# Fitting a minibinder to a mussel DNA polymerase

The surface covered by the binder lay across helices of a DNA-directed DNA polymerase from Mytilus coruscus. Alanines formed low spots among leucines, with a glutamate beside them, a tryptophan and a tyrosine toward the edges, and a largely nonpolar loop alongside.

Target sequence: MIDIDMKNAHPTLLSWYCHENGIVCTGLDAYIVDRERLIADLMTYEGISRDDAKTYLLAIINGKIVRLKHDAPAWLRDYYGGMRQIMEEVIKLNPDLHKLACESKEKRGTDYNIEGTTVNYVMCSLENKALMAAFDYLTEQEIEVGALVFDGLMIHKKGSPHQTT

Starting minibinder, 70 residues: QKYSFTRGSPFRRFALAAFYLAAEARKTGSIEEGLKKLKKIFEDDEDDEEIKKLFPVFEKLFLKFYKLLN

Predicted complex (target, then binder):
Amino acid sequence: MIDIDMKNAHPTLLSWYCHENGIVCTGLDAYIVDRERLIADLMTYEGISRDDAKTYLLAIINGKIVRLKHDAPAWLRDYYGGMRQIMEEVIKLNPDLHKLACESKEKRGTDYNIEGTTVNYVMCSLENKALMAAFDYLTEQEIEVGALVFDGLMIHKKGSPHQTT
Amino acid sequence: QKYSFTRGSPFRRFALAAFYLAAEARKTGSIEEGLKKLKKIFEDDEDDEEIKKLFPVFEKLFLKFYKLLN
């Protein structure tokens, strides 16, 4: 259970980020608060399994470009369009991480989902800062902790939480 | 530059759980629900008796994150 919740924790963290920066995130918040209803509505509309509906909704959060059918319900259009706008706003606030995402994609010979990659870098940067704070706090409590390892970034005890090259 | 991932560290898992639950609590306004979920995670997923003794430390860590996310 915890592993599944932690894999989906980025939507919650992104919502916090949006609220802190005045970014409208109504669809994202509906996903977080009322996910089962959105899943059920999507299953009915698309005629797909629950697992496929979950994947569909999360893929949009992660930056997948989707071609909506002409008869797509308004809530789905708002959900998709809102997520595209969130990514645009996050990129504007994080030009350094956007540049890093572009450079990473160039190394792999692709430009697929630079927007989603940028947002993921921002969320990972926040996680790394949280892990640094947790490491420092646990050390203050005289609890020995092994080396910290962060998703997408590597930090030594005294290193920066930012990914640098 | 090379990067490593470790998914097995209980301190990392519980620190991130405390962080995510604090972010959720900022949105919902309910510290009490966040702490209840954190305690459930410790009770359900705890692999180490020494770490069970540390729940109060992770409880304080949750509160620290809640303040930092303000």

All structures were computed, and so was every verdict on whether a swap strengthened, weakened or maintained binding; nothing was measured. Each trial was built on and compared with the best design so far, called the reference.

## Trial 1: L16I/F19K/K27R

In the binder's first helix, L16 lay against target E127 and L131, F19 against target L13 and A130, and K27 against target D29. Swapping all three was predicted to be very harmful. No reliable pose emerged. Putting a charge on a nonpolar patch was a plausible cause, though the swaps were not separated.

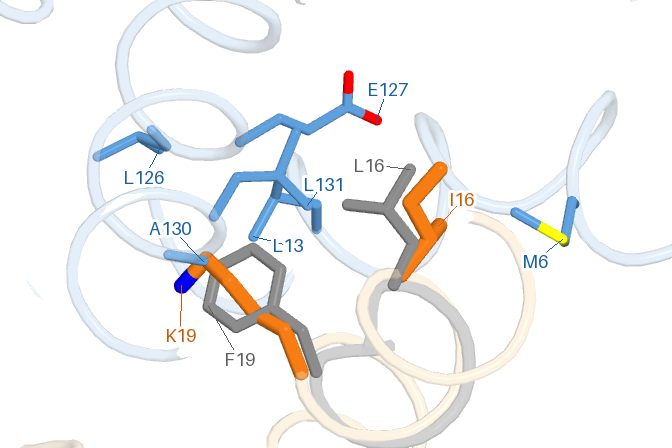
F19K and L16I laid onto the earlier pose, with old side chains gray, new ones orange, and target residues, including L13, E127, A130 and L131, blue. In every panel, a dashed line is a polar contact in that particular model; the description keeps to bonds found in a majority of the models.

## Trial 2: F19V

This time only the binder's F19 ring, over target L13 and A130, was replaced. Predicted affinity was far lower, and the binder could not be placed with confidence. Valine is nonpolar too, but probably lacked the reach to cover that patch.

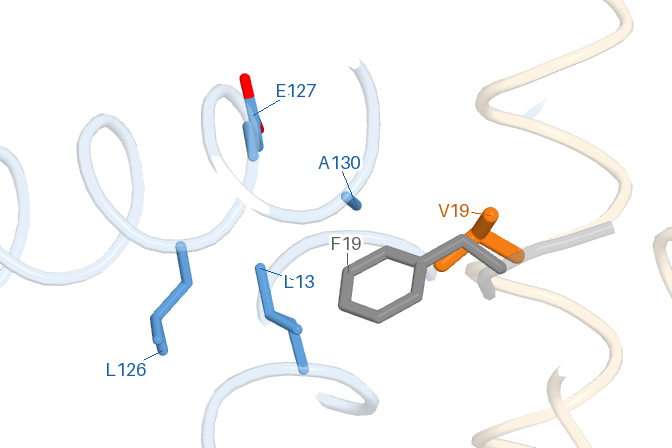
F19V beside target L13, L126, E127 and A130.

## Trial 3: L61V

Binder L61, in the third helix, rested on target A134 and Y137. With valine there, the modelled interaction got weaker. V61 kept target Y137 but lost A134, despite new contacts elsewhere, suggesting that it took leucine's length to reach the small alanine.

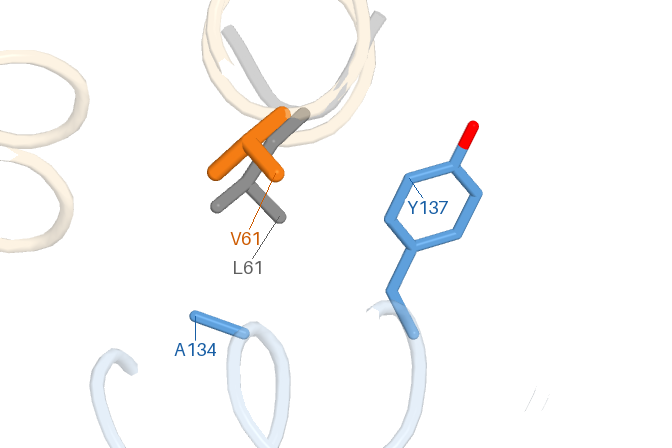
L61V with target A134 and Y137.

## Trial 4: F19N

Asparagine replaced binder F19 at its contact with target L13 and A130. The variant scored far below the reference and had no dependable pose. A small amide would presumably give up water there without finding good hydrogen-bond partners.

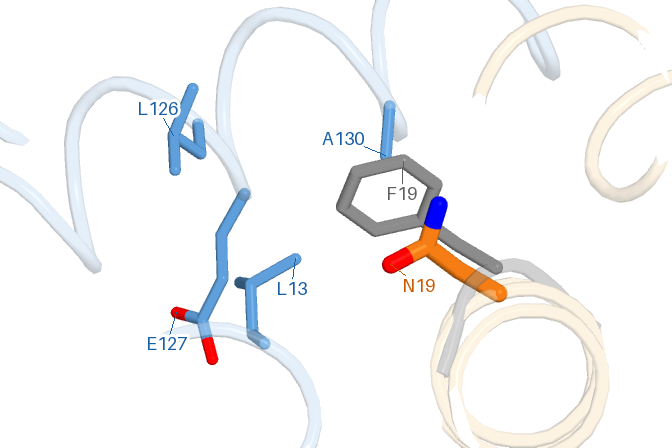
F19N near target L13, L126, E127 and A130.

## Trial 5: F65M

F65, which sat on target A130 from the binder's third helix, became methionine. The modelled interaction got much weaker. M65 still met that alanine, so the contacts did not explain the drop; perhaps a rigid ring covered it better than a flexible chain.

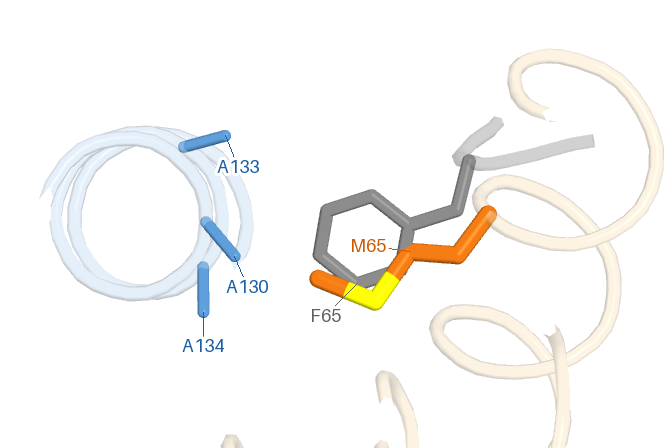
F65M with target A130, A133 and A134.

## Trial 6: L69K

Near the binder's C terminus, L69 leaned on target W16 and hydrogen-bonded to it through its own backbone. Lysine was predicted to be very harmful. K69 held no lasting contact, and several other contacts rearranged. The charged side chain likely preferred water to the tryptophan.

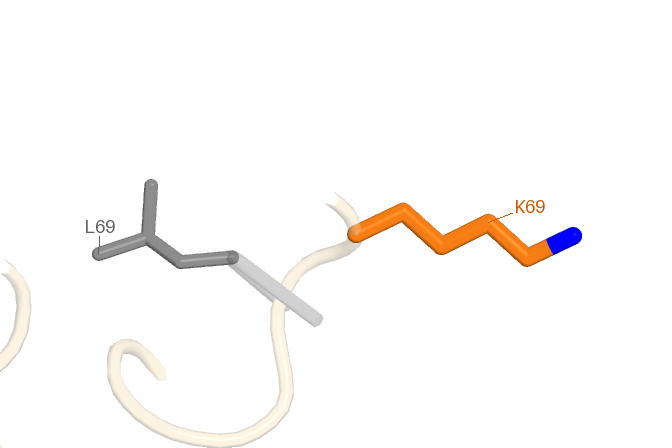
L69K, with the old binder laid onto the new pose.

## Trial 7: L69I

The same binder leucine, the partner of target W16, became isoleucine. Predicted affinity was lower. I69 still touched the tryptophan, but the backbone hydrogen bond went, as did binder I41's contact with target I2. Retained nonpolar packing may explain why this cost less than lysine.

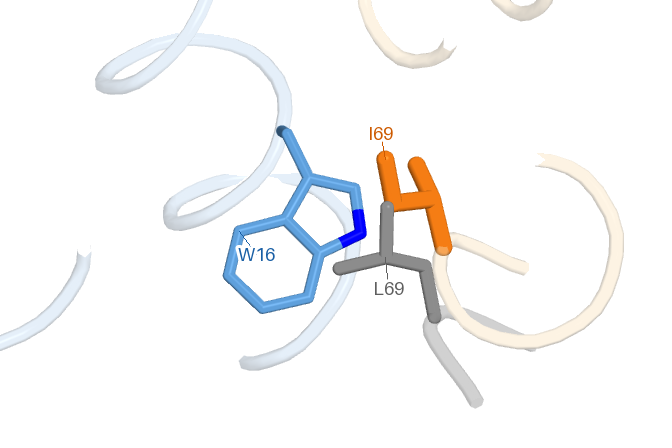
L69I beside target W16.

## Trial 8: F5M

Binder F5, in the N-terminal loop, only grazed target V149. Methionine was predicted to be harmless, scoring about level with the reference, and was not kept. M5 brushed target L131 instead, apparently trading one marginal contact for another.

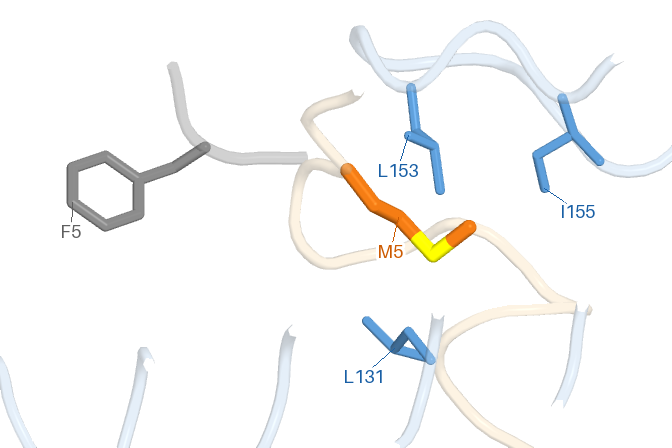
F5M near target L131, L153 and I155, with the old binder laid onto the new pose.

## Trial 9: Y20F

Y20, in the binder's first helix, lay among target M6, A9 and E127 and hydrogen-bonded to the glutamate. Without its hydroxyl, the design scored below the reference. F20 touched target A9, L13 and E127, so the ring stayed engaged, and the missing hydrogen bond was the likeliest cost.

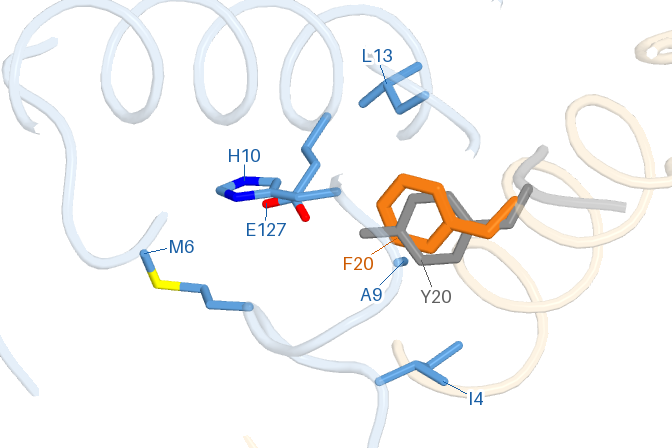
Y20F among target M6, A9, L13 and E127.

## Trial 10: T6R/F19I/Y20M

Binder T6 had no regular partner, whereas F19 covered target L13 and A130, and Y20 bonded to target E127. After the three swaps, predicted affinity was far lower. The pose was uncertain, plausibly because two neighbouring rings went at once.

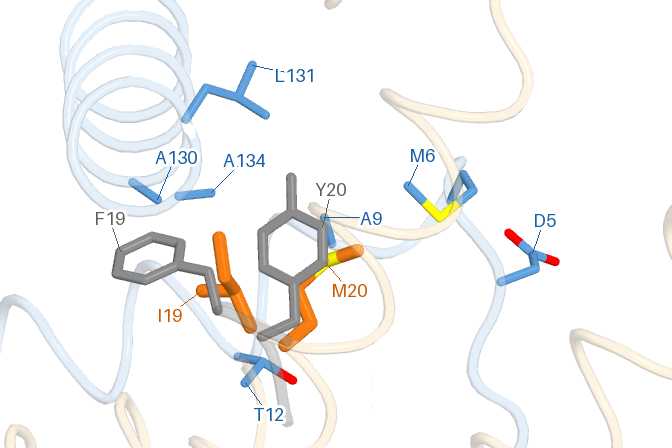
Y20M and F19I near target M6, A9, A130 and L131.

## Trial 11: F5Q/F19V/L54F

Binder F5 and L54 only skimmed target V149 and I143, respectively, while F19 sat on target L13 and A130. This combination scored far below the reference, with no convincing placement. F19V had done likewise alone, so little could be learned about its companions.

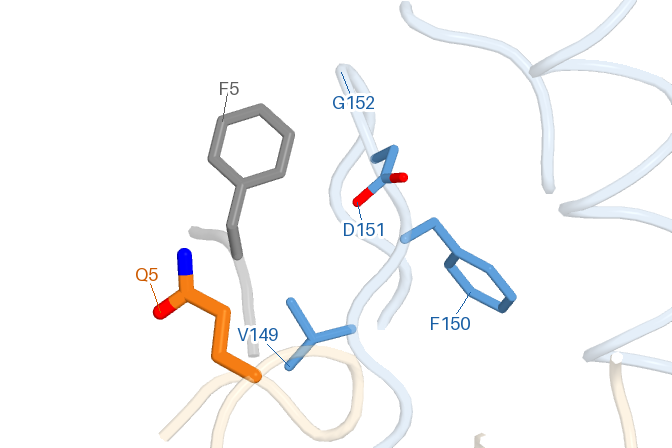
F5Q laid onto the earlier pose, near target V149, F150, D151 and G152.

## Trial 12: K2H

Binder K2, in the N-terminal loop, made no persistent target contact. Histidine was predicted to be helpful, and this variant replaced the starting design as the reference. H2 found no steady partner either, but the pose shifted: binder S9 reached target V149, and binder F11 exchanged target I143 for L131 and A134. The benefit was presumably indirect.

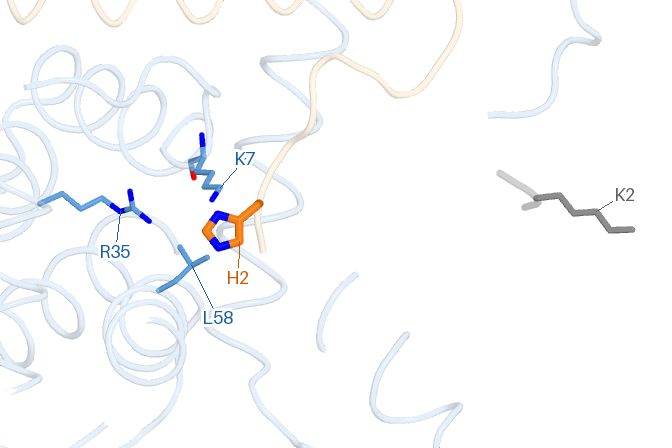
K2H with target K7, R35 and L58, the old binder laid onto the new pose.

## Trial 13: L61T

Threonine replaced binder L61, which bridged target A134 and Y137. The modelled interaction got far weaker, and no clear pose remained. Threonine is about valine's size, so polarity may have compounded the short reach seen earlier.

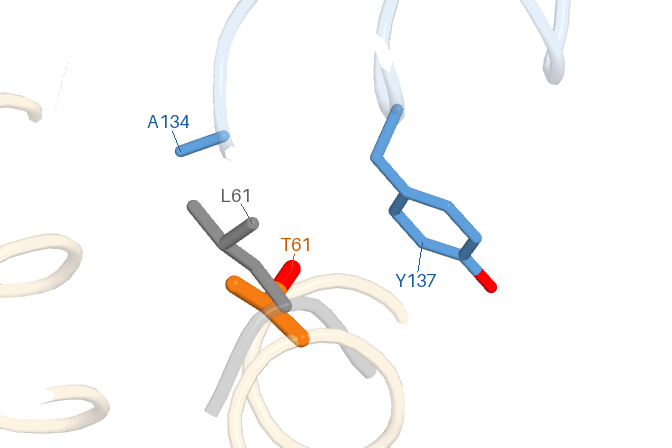
L61T beside target A134 and Y137.

## Trial 14: F5V/E24I/F58K

In the reference, binder F5, E24 and F58 touched target M6, I2 and L138, respectively. Swapping them was predicted to be harmful. The binder shifted, V5 and K58 had no stable partners, I24 merely brushed target T12, and binder L61 left target Y137. Losing aromatic packing could have contributed, but no swap was isolated.

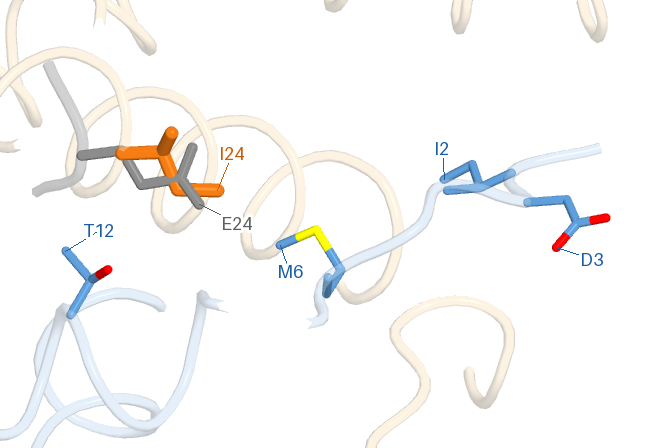
E24I with target I2, D3, M6 and T12.

## Trial 15: L21E/L54M/F65L

Binder L21 met target M6, binder L54 grazed target I143 and L148, and binder F65 covered target A130. With all three changed, predicted affinity was much lower. There was no trustworthy pose to inspect; the new charge and the lost ring were both suspects.

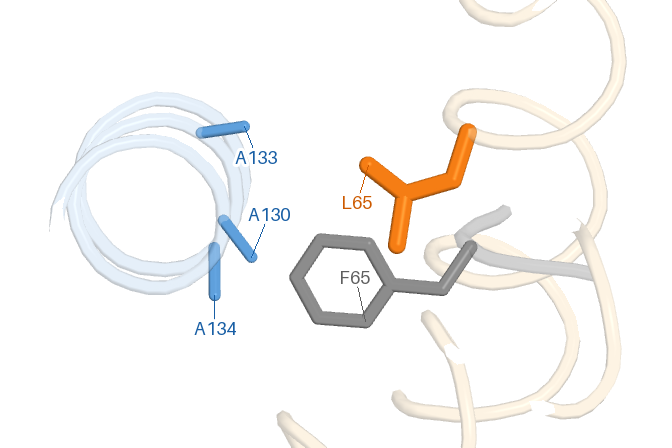
F65L near target A130, A133 and A134.

## Trial 16: F19W/L21Y/F65W

Larger aromatics replaced binder F19 and F65, which shared target A130, and binder L21, which touched target M6. The variant scored far below the reference. It could not be positioned reliably, possibly because two tryptophans crowded the same alanine.

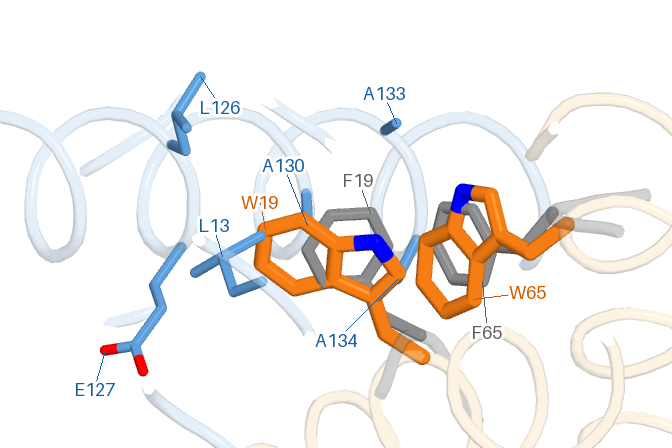
F19W and F65W around target L13, E127, A130 and A134.

## Trial 17: L16V

Binder L16, lying across target E127 and L131, was shortened to valine. This was predicted to be very harmful and left the pose unresolved. Shorter reach and valine's poorer fit in helices may both have mattered.

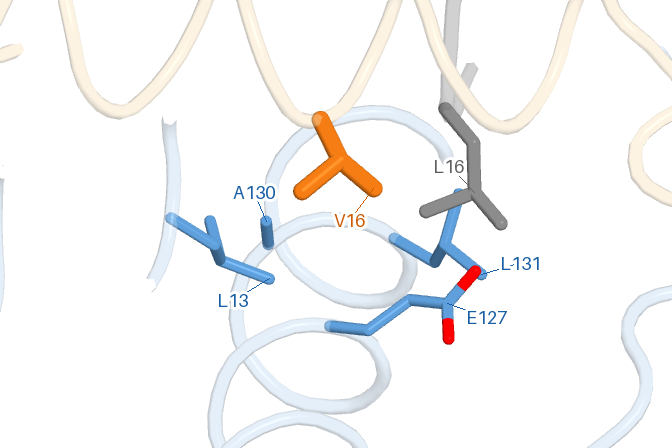
L16V with target L13, E127, A130 and L131.

## Trial 18: A15V

A15, in the binder's first helix, scarcely reached target L131 and A134. With valine the modelled interaction got stronger, and A15V joined K2H in the reference. V15 still touched both only lightly, but the pose moved. Binder Y3 gained target I143 and a backbone hydrogen bond to target G146, and binder F5 met target L131, while the contacts gained with K2H disappeared. The added bulk seemingly acted by reseating the binder.

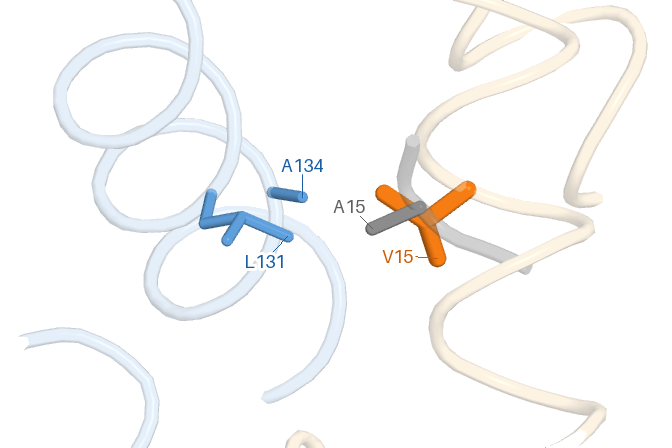
A15V beside target L131 and A134.

## Trial 19: K27M/S30N/K64I

Binder K27 lay along target S15, W16 and H19, with a hydrogen bond to the serine and a salt bridge to target D29. Binder S30 had no steady partner, and binder K64 rested on target Y137. Predicted affinity was higher after the swaps, and all three were kept. M27 gave up the polar bonds, retained the packing and added target T12; N30 stayed free, and I64 stayed on the tyrosine. Nonpolar side chains may have suited these aromatic edges better, though no single swap could be credited.

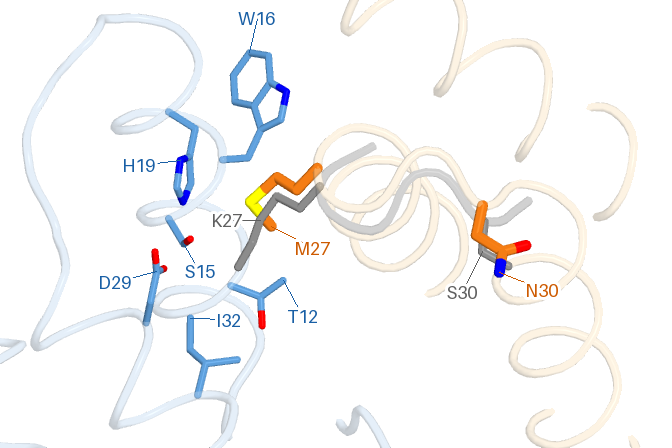
K27M and S30N near target T12, S15, W16, H19 and D29.

## The design with K2H/A15V/K27M/S30N/K64I

This last reference was the best overall, scoring far above the start with a confidently predicted interface.

Final sequence: QHYSFTRGSPFRRFVLAAFYLAAEARMTGNIEEGLKKLKKIFEDDEDDEEIKKLFPVFEKLFLIFYKLLN

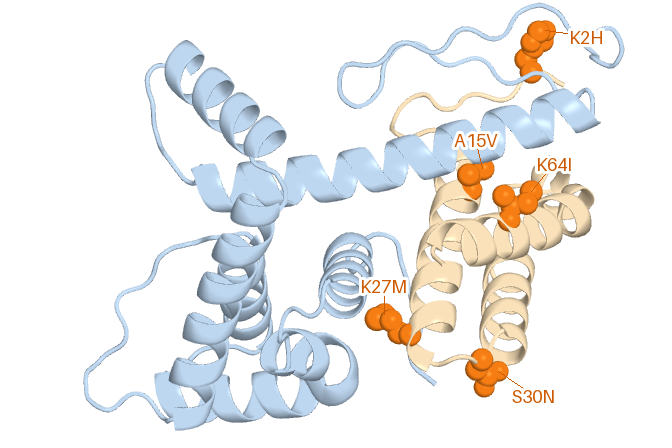
The final complex, with the target pale blue, the binder pale orange and the changed side chains as orange spheres.

The predictions favored a nonpolar core over target L13, L131, A130 and A134, supplied by binder leucines at 16 and 61 and phenylalanines at 19 and 65. Beside it they preferred valine to alanine at binder position 15, and tyrosine at 20 to bond with target E127. At the edges they favored binder L69 on target W16 and, as part of a joint change, binder M27 on that tryptophan and I64 on target Y137.

In the final model, the backbones of binder Y3 and F5 paired with target G146, and the F5 ring settled among target L131, F135 and L138, although methionine had been tolerated there in an earlier pose. The predictions argued against short or polar replacements in the core, a charge at binder position 69 and, less certainly, enlarging several interface residues together.